# Designing a minibinder against Bacillus PXO1-73

Target, PXO1-73: MGDLIGDIFGGILMSIPSKKEKMIRKNFKLLKNETWFKEIEQRYGRLMLFNHSIREFVKKEDLEAILKDVKKTNEFRYELEGILKQEKI

Starting binder: SKEIEKEVYKEVERLYKLAYNSMPKSEKKAFKKFYPKFLKLVKKFLKKGEELQEKFLNVLKSLYEPPPPGFFKDVYQFLQQQ

Predicted starting complex, target first:
């Protein structure tokens, strides 16, 4: 019955994401499995996920590979925190 | 504050118009029908305090292009969970 808020958006194009939106949604799912990302979400609040600069930053085709490399993950994390400070989230 | 709330509503309306004008004609009617329900949740959310009002406003102001498809759906779902 309340099978998701999707009933409000069912059948409309806004419920069919573009390639770039699918990538952003996929990448946020990958990030939410990271303990350090959950800590960032707690610090800044979940509203950060709707910020334009954050969403543009997480649009990365290779994020899955980045997250498998500790050094690249640390670089990604550092850059993300810089954007969060710059945006005054 | 009432000033921040007014700014939030102004920004929400700006983003609504950008999205409405950019979407296919076949979707405009449903989106227009949805918008009052979205505003109702925004109003409820804004009662939670000035800090959340400011954070929400900053998110809205960060968006200067038509919101991507599904943006309002994702925000609506977030607001429902608050």
């Amino acid at each position: 019955m309340g099978d998701l808020i999707g009933d409000i958006f069912g059948g409309i194009l806004m419920s069919i994401p573009s390639k770039k939106e699918k990538m952003i949604r996929k990448n946020f799912k990958l990030l939410k499995n990271e303990t350090w990302f959950k800590e960032i979400e707690q610090r800044y609040g979940r509203l950060m996920l709707f910020n334009h600069s954050i969403r543009e930053f997480v649009k990365k085709e290779d994020l899955e590979a980045i997250l498998k490399d500790v050094k690249k993950t640390n670089e990604f994390r550092y850059e993300l925190e810089g954007i969060l400070k710059q945006e005054k989230i | 504050s009432k000033e921040i709330e007014k700014e939030v509503y102004k920004e929400v309306e700006r983003l609504y118009k950008l999205a409405y004008n950019s979407m296919p004609k076949s979707e405009k009617k449903a989106f227009k029908k949805f918008y009052p329900k979205f505003l109702k949740l925004v109003k409820k959310f804004l009662k939670k305090g000035e800090e959340l009002q400011e954070k929400f406003l900053n998110v809205l102001k960060s968006l200067y292009e038509p919101p991507p498809p599904g943006f309002f759906k994702d925000v609506y779902q977030f607001l429902q969970q608050q």

All structures and binding outcomes here are computed, not measured.

## Design 1: What does S26K + L63Y + V75I do?

Prediction: This design is expected to be a much stronger binder than the start, which has no reliable modelled placement. The binder's Tyr63 hydrogen-bonds to the backbone of target Phe50 and rests against His52. Binder Ile75 also meets Phe50, while Lys26 makes no lasting contact. No single substitution can be credited, and all three carry forward as the current lead.

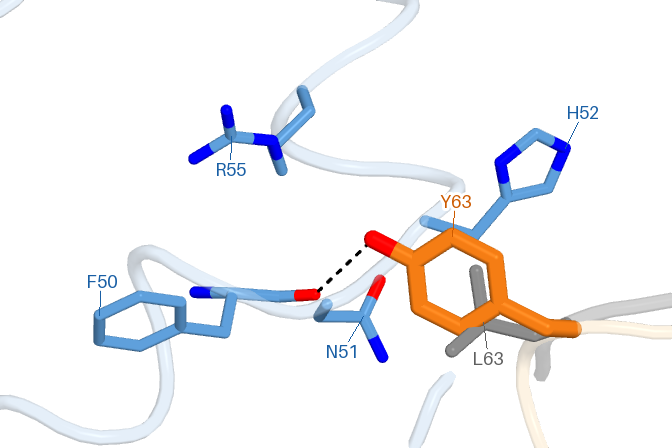
L63Y, with the old side chain gray, the new one orange, and target Phe50, Asn51, His52 and Arg55 blue. Throughout, dashed lines are the polar contacts of just the one model drawn; the description keeps to bonds found in a majority of the models.

## Design 2: How does F34Y + V59L fare?

Prediction: The pair is computed to be unfavorable and is dropped. Binder position 34, previously unengaged, reaches target Ile5 and Ile8. In helix 3, Val59 touched target Leu47 and Phe50, but the longer leucine trades Leu47 for polar Asn51, perhaps a poorer hydrophobic match.

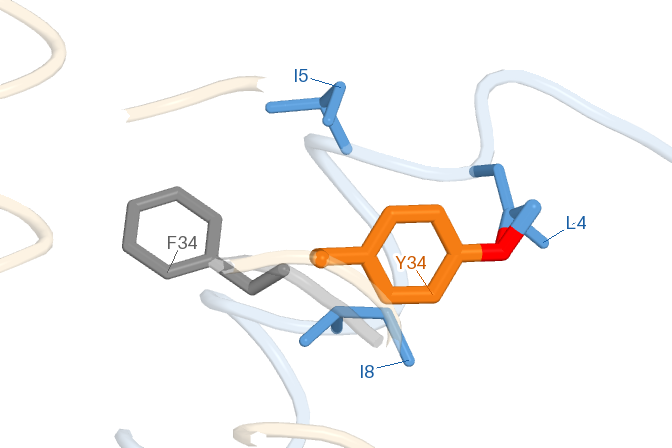
F34Y near target Leu4, Ile5 and Ile8, with the old binder overlaid on the new pose.

## Design 3: What follows from P69S + I75L + Y76F?

Prediction: Binding is expected to stay about the same, so the current lead stands. Binder Pro69 grazed target Ser15 and Glu21; serine instead hydrogen-bonds to the Ile16 backbone. Leu75 preserves the contact with target Phe50, and position 76 remains unengaged. Added contacts, including a salt bridge from binder Lys33 to target Asp7, bring no net gain.

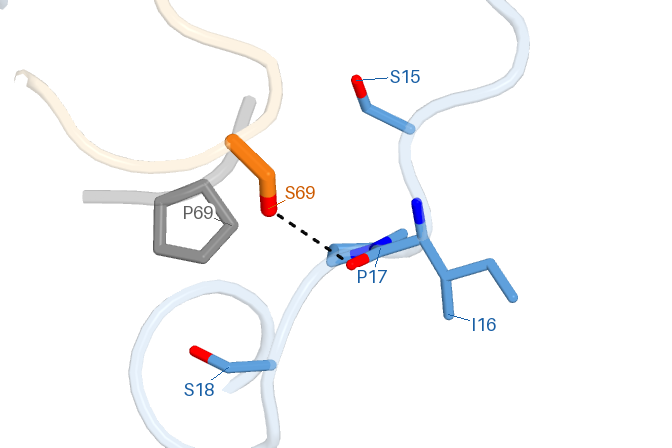
P69S beside target Ser15, Ile16, Pro17 and Ser18.

## Design 4: What happens with S62A + F78L?

Prediction: This is expected to be a much weaker binder and is discarded. Alanine lacks the hydroxyl of binder Ser62, which hydrogen-bonded to the target's His52 backbone. Leucine lacks the ring of binder Phe78, which lay against target Arg46, Leu47 and Phe50. Either loss could explain why the binder no longer docks reliably.

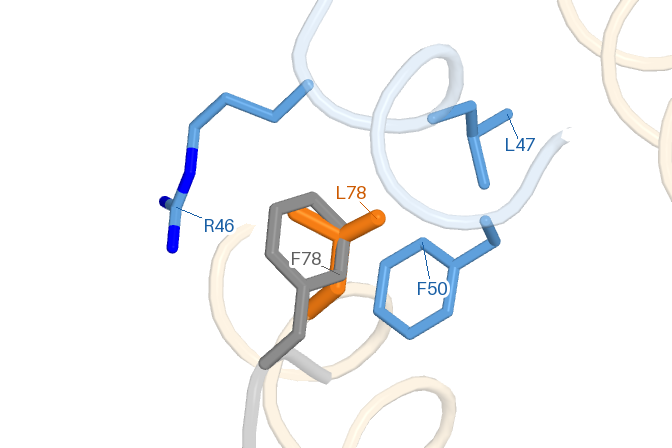
F78L beside target Arg46, Leu47 and Phe50.

## Design 5: How does F31L + Y63F + I75V compare?

Prediction: The combination is computed to be unfavorable and is not kept. Binder Phe63 still meets target His52 but loses the hydrogen bond to Phe50, suggesting that tyrosine's hydroxyl matters. Binder Pro68 also leaves target Glu21. Val75 still touches target Phe50, and position 31 stays unengaged.

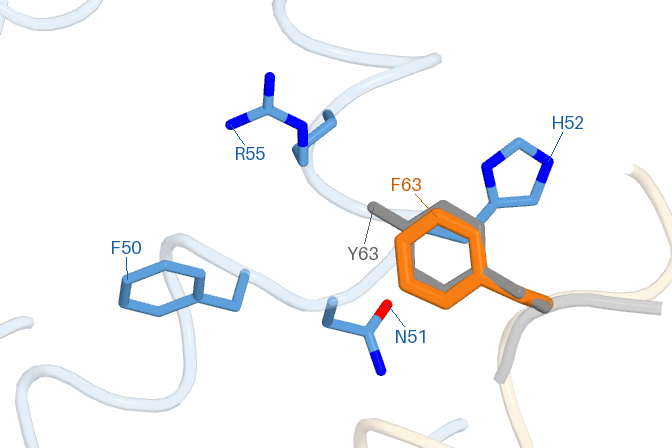
Y63F beside target Phe50, Asn51, His52 and Arg55.

## Design 6: What happens with G70N + K73Y?

Prediction: The pair is computed to be favorable and joins the current lead. The binder's loop residue Gly70 only brushed target Arg25, whereas Asn70 rests on Pro17. In helix 4, unengaged Lys73 becomes a tyrosine lying against target Met14. Aromatic rings suit methionine's nonpolar side chain, though either substitution could supply the gain.

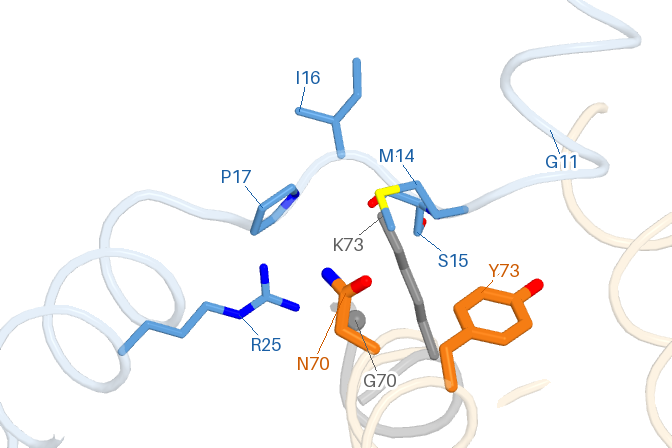
G70N + K73Y near target Met14, Ser15, Pro17 and Arg25.

## Design 7: What does K26R + V59Q do?

Prediction: A much weaker binder is expected, and the current lead stays. Binder Gln59 keeps target Leu47 and hydrogen-bonds to Asn51, but loses Phe50; a polar amide probably suits this hydrophobic patch poorly. Binder Glu27 also loses its hydrogen bond to target Ser15, while position 26 remains unengaged.

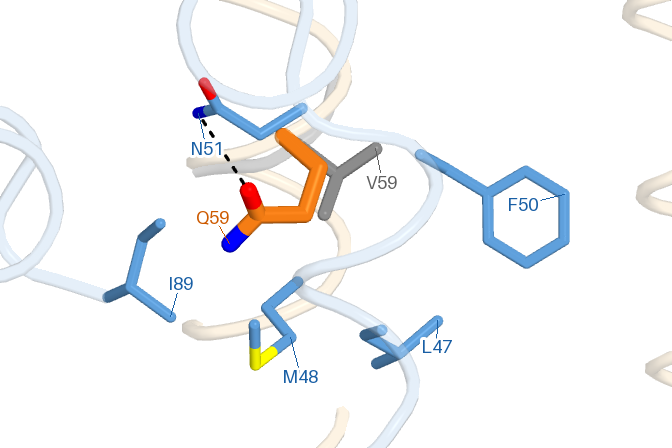
V59Q among target Leu47, Phe50 and Asn51.

## Design 8: How does Y63R + F78W fare?

Prediction: These substitutions are computed to be highly unfavorable and are dropped. No dependable placement remains. Flexible arginine replaces the binder tyrosine that engaged target Phe50 and His52, and tryptophan may be too bulky where Phe78 met target Arg46, Leu47 and Phe50.

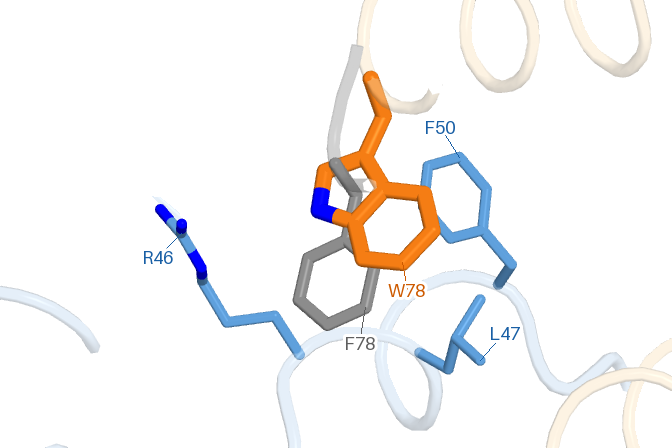
F78W beside target Arg46, Leu47 and Phe50.

## Design 9: What follows from A30G + L52I?

Prediction: The pair is computed to be roughly neutral and is not adopted. Removing binder Ala30's methyl group loses a contact with target Gly11, apparently a minor one. Binder position 52 skims target Leu47 with either side chain.

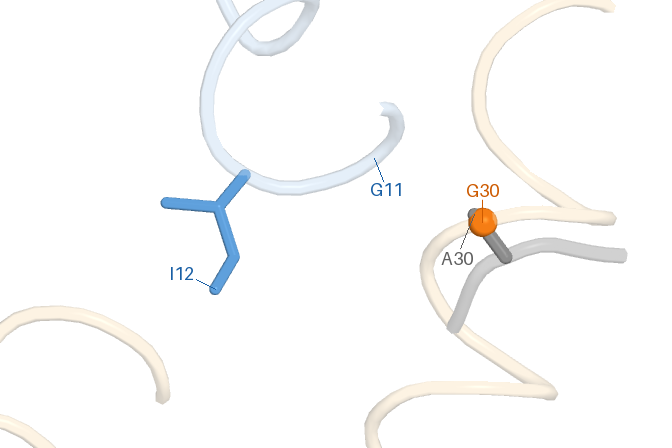
A30G near target Gly11 and Ile12.

## Design 10: How does K55N + Y63M compare?

Prediction: This design is expected to be a far weaker binder and is set aside. Binder Lys55 and Tyr63 hydrogen-bonded to the target backbone at Tyr44 and Phe50, respectively. Asparagine is shorter than lysine and methionine has no hydroxyl, which may explain why docking becomes uncertain.

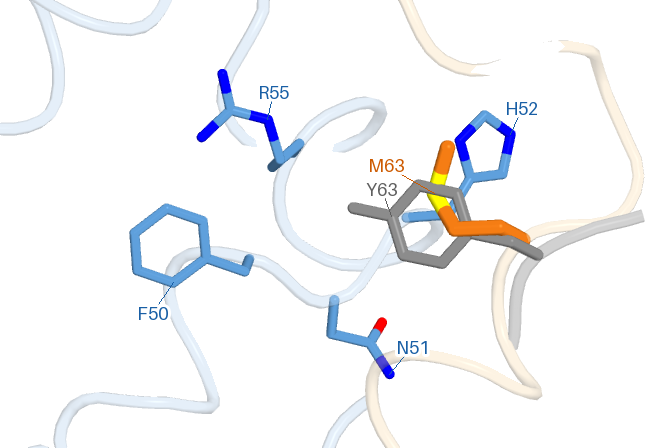
Y63M beside target Phe50, Asn51, His52 and Arg55.

## Design 11: What does V59L + P69I + N70V do?

Prediction: The trio is computed to be unfavorable, leaving the current lead unchanged. Binder Leu59 again trades target Leu47 for Asn51. In the binder's loop, position 69 shifts from target Ser15 to Ile12, and position 70 leaves Pro17 to graze Glu21 and Arg25. New contacts with target Ile8 and Phe9 do not compensate.

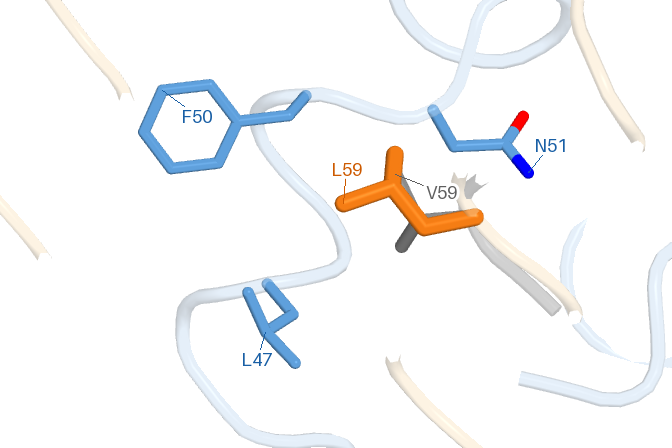
V59L beside target Leu47, Phe50 and Asn51.

## Design 12: What happens with F45I + P68I + F78I?

Prediction: Expected to be a much weaker binder, this design is discarded. Binder Phe45 met target Leu47, Pro68 met Glu21, and Phe78 spanned Arg46, Leu47 and Phe50. The binder now lacks a reliable placement, possibly because isoleucines cannot cover the surface the aromatic rings did.

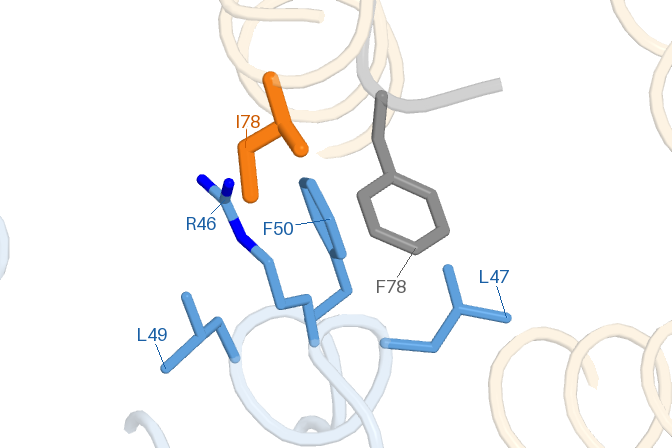
F78I beside target Arg46, Leu47, Leu49 and Phe50.

## Design 13: How does F45I + S62H + F71I fare?

Prediction: The set is computed to be strongly unfavorable and is dropped. Binder His62, bulkier than serine, hydrogen-bonds to target Glu87 instead of the His52 backbone. Binder positions 45 and 56 both lose target Leu47. These losses seem to outweigh new contacts from binder Ile71 and Tyr73 to target Arg55 and Ser15, respectively.

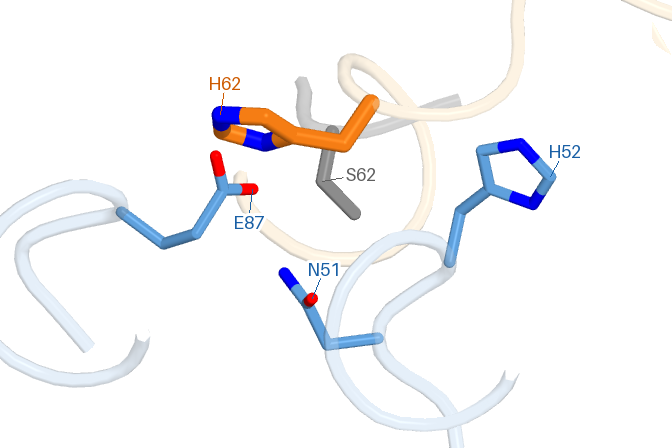
S62H near target Asn51, His52 and Glu87.

## Design 14: What follows from S62Q + P69N + Q82D?

Prediction: A far weaker binder is expected, so nothing carries forward. No convincing complex emerges. Glutamine may be too long to reproduce binder Ser62's bond to target His52, and replacing Pro69, which lay on target Ser15, may loosen the loop. Binder Gln82 had no stable partner.

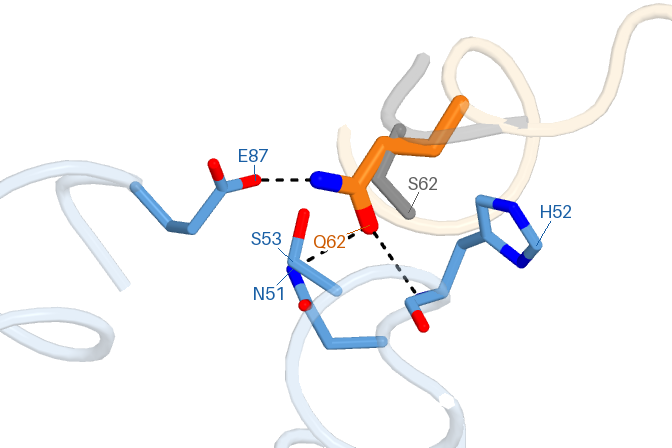
S62Q near target Asn51, His52, Ser53 and Glu87.

## Design 15: How does L60V + Y64E compare?

Prediction: The pair is computed to make little difference, and the current lead stands. Neither binder position holds a target contact before or after, consistent with tolerance of a smaller side chain at 60 and a charge at 64.

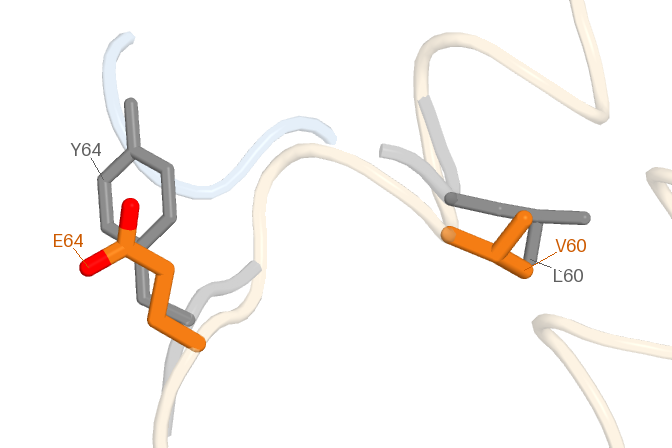
L60V + Y64E, with no target residue close enough to draw.

## Design 16: What does A19L + Y64D do?

Prediction: This design is expected to be a stronger binder and becomes the current lead. Neither position 19 in the binder's first helix nor loop position 64 engages the target steadily, before or after, so direct contacts do not explain the gain. The effect may be indirect: binder Asn70 now touches target Met14 and hydrogen-bonds to the Ser15 backbone.

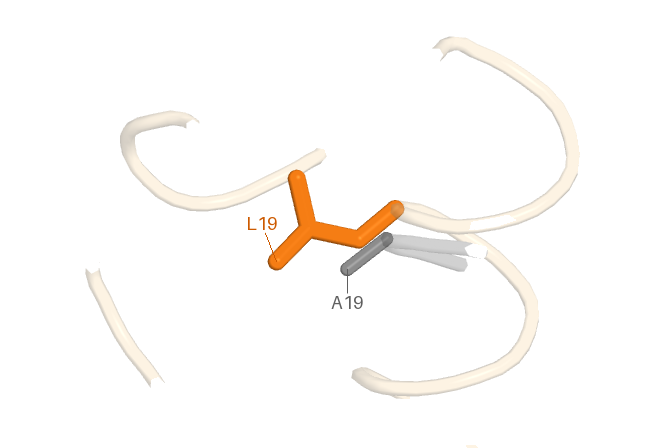
A19L, with no target residue close enough to draw.

## What this target wants from a binder

Design 16 is the best overall and is expected to be a much stronger binder than the start. It carries A19L + S26K + L63Y + Y64D + G70N + K73Y + V75I, and its interface is confidently modelled.

Final binder: SKEIEKEVYKEVERLYKLLYNSMPKKEKKAFKKFYPKFLKLVKKFLKKGEELQEKFLNVLKSYDEPPPPNFFYDIYQFLQQQ

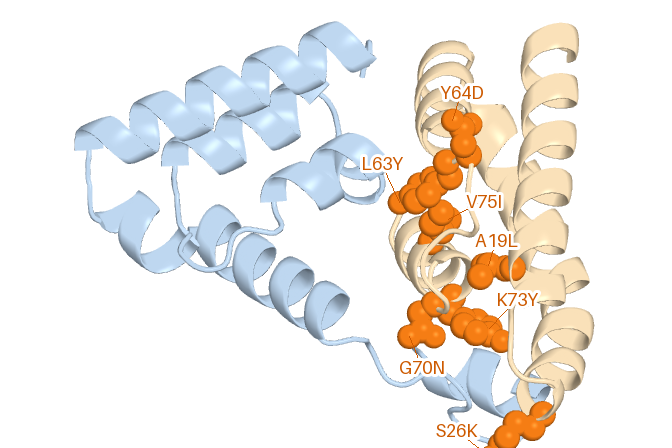
The final complex, with the target pale blue, the binder pale orange, and side chains that differ from the start as orange spheres.

The predictions favor hydrophobic cover over target Leu47 and Phe50, supplied by binder Phe45, Phe56, Val59, Ile75 and Phe78. Around it, they favor hydrogen bonds to the target backbone from the binder's long Lys55, small Ser62 and aromatic Tyr63, with Asn58 adding another. At a second patch, binder Glu27, Pro69, Asn70 and Tyr73 engage target Met14 and Ser15, while binder Pro68 meets target Glu21 and Asp74 forms a salt bridge with target Arg25.

The predictions disfavor designs that lengthen binder Val59, replace Ser62 or Phe45, remove Tyr63's hydroxyl, or shrink or enlarge Phe78. Binder position 64 accepts acidic residues, and 75 tolerates leucine. Because substitutions always came in groups, each single-position preference remains an inference.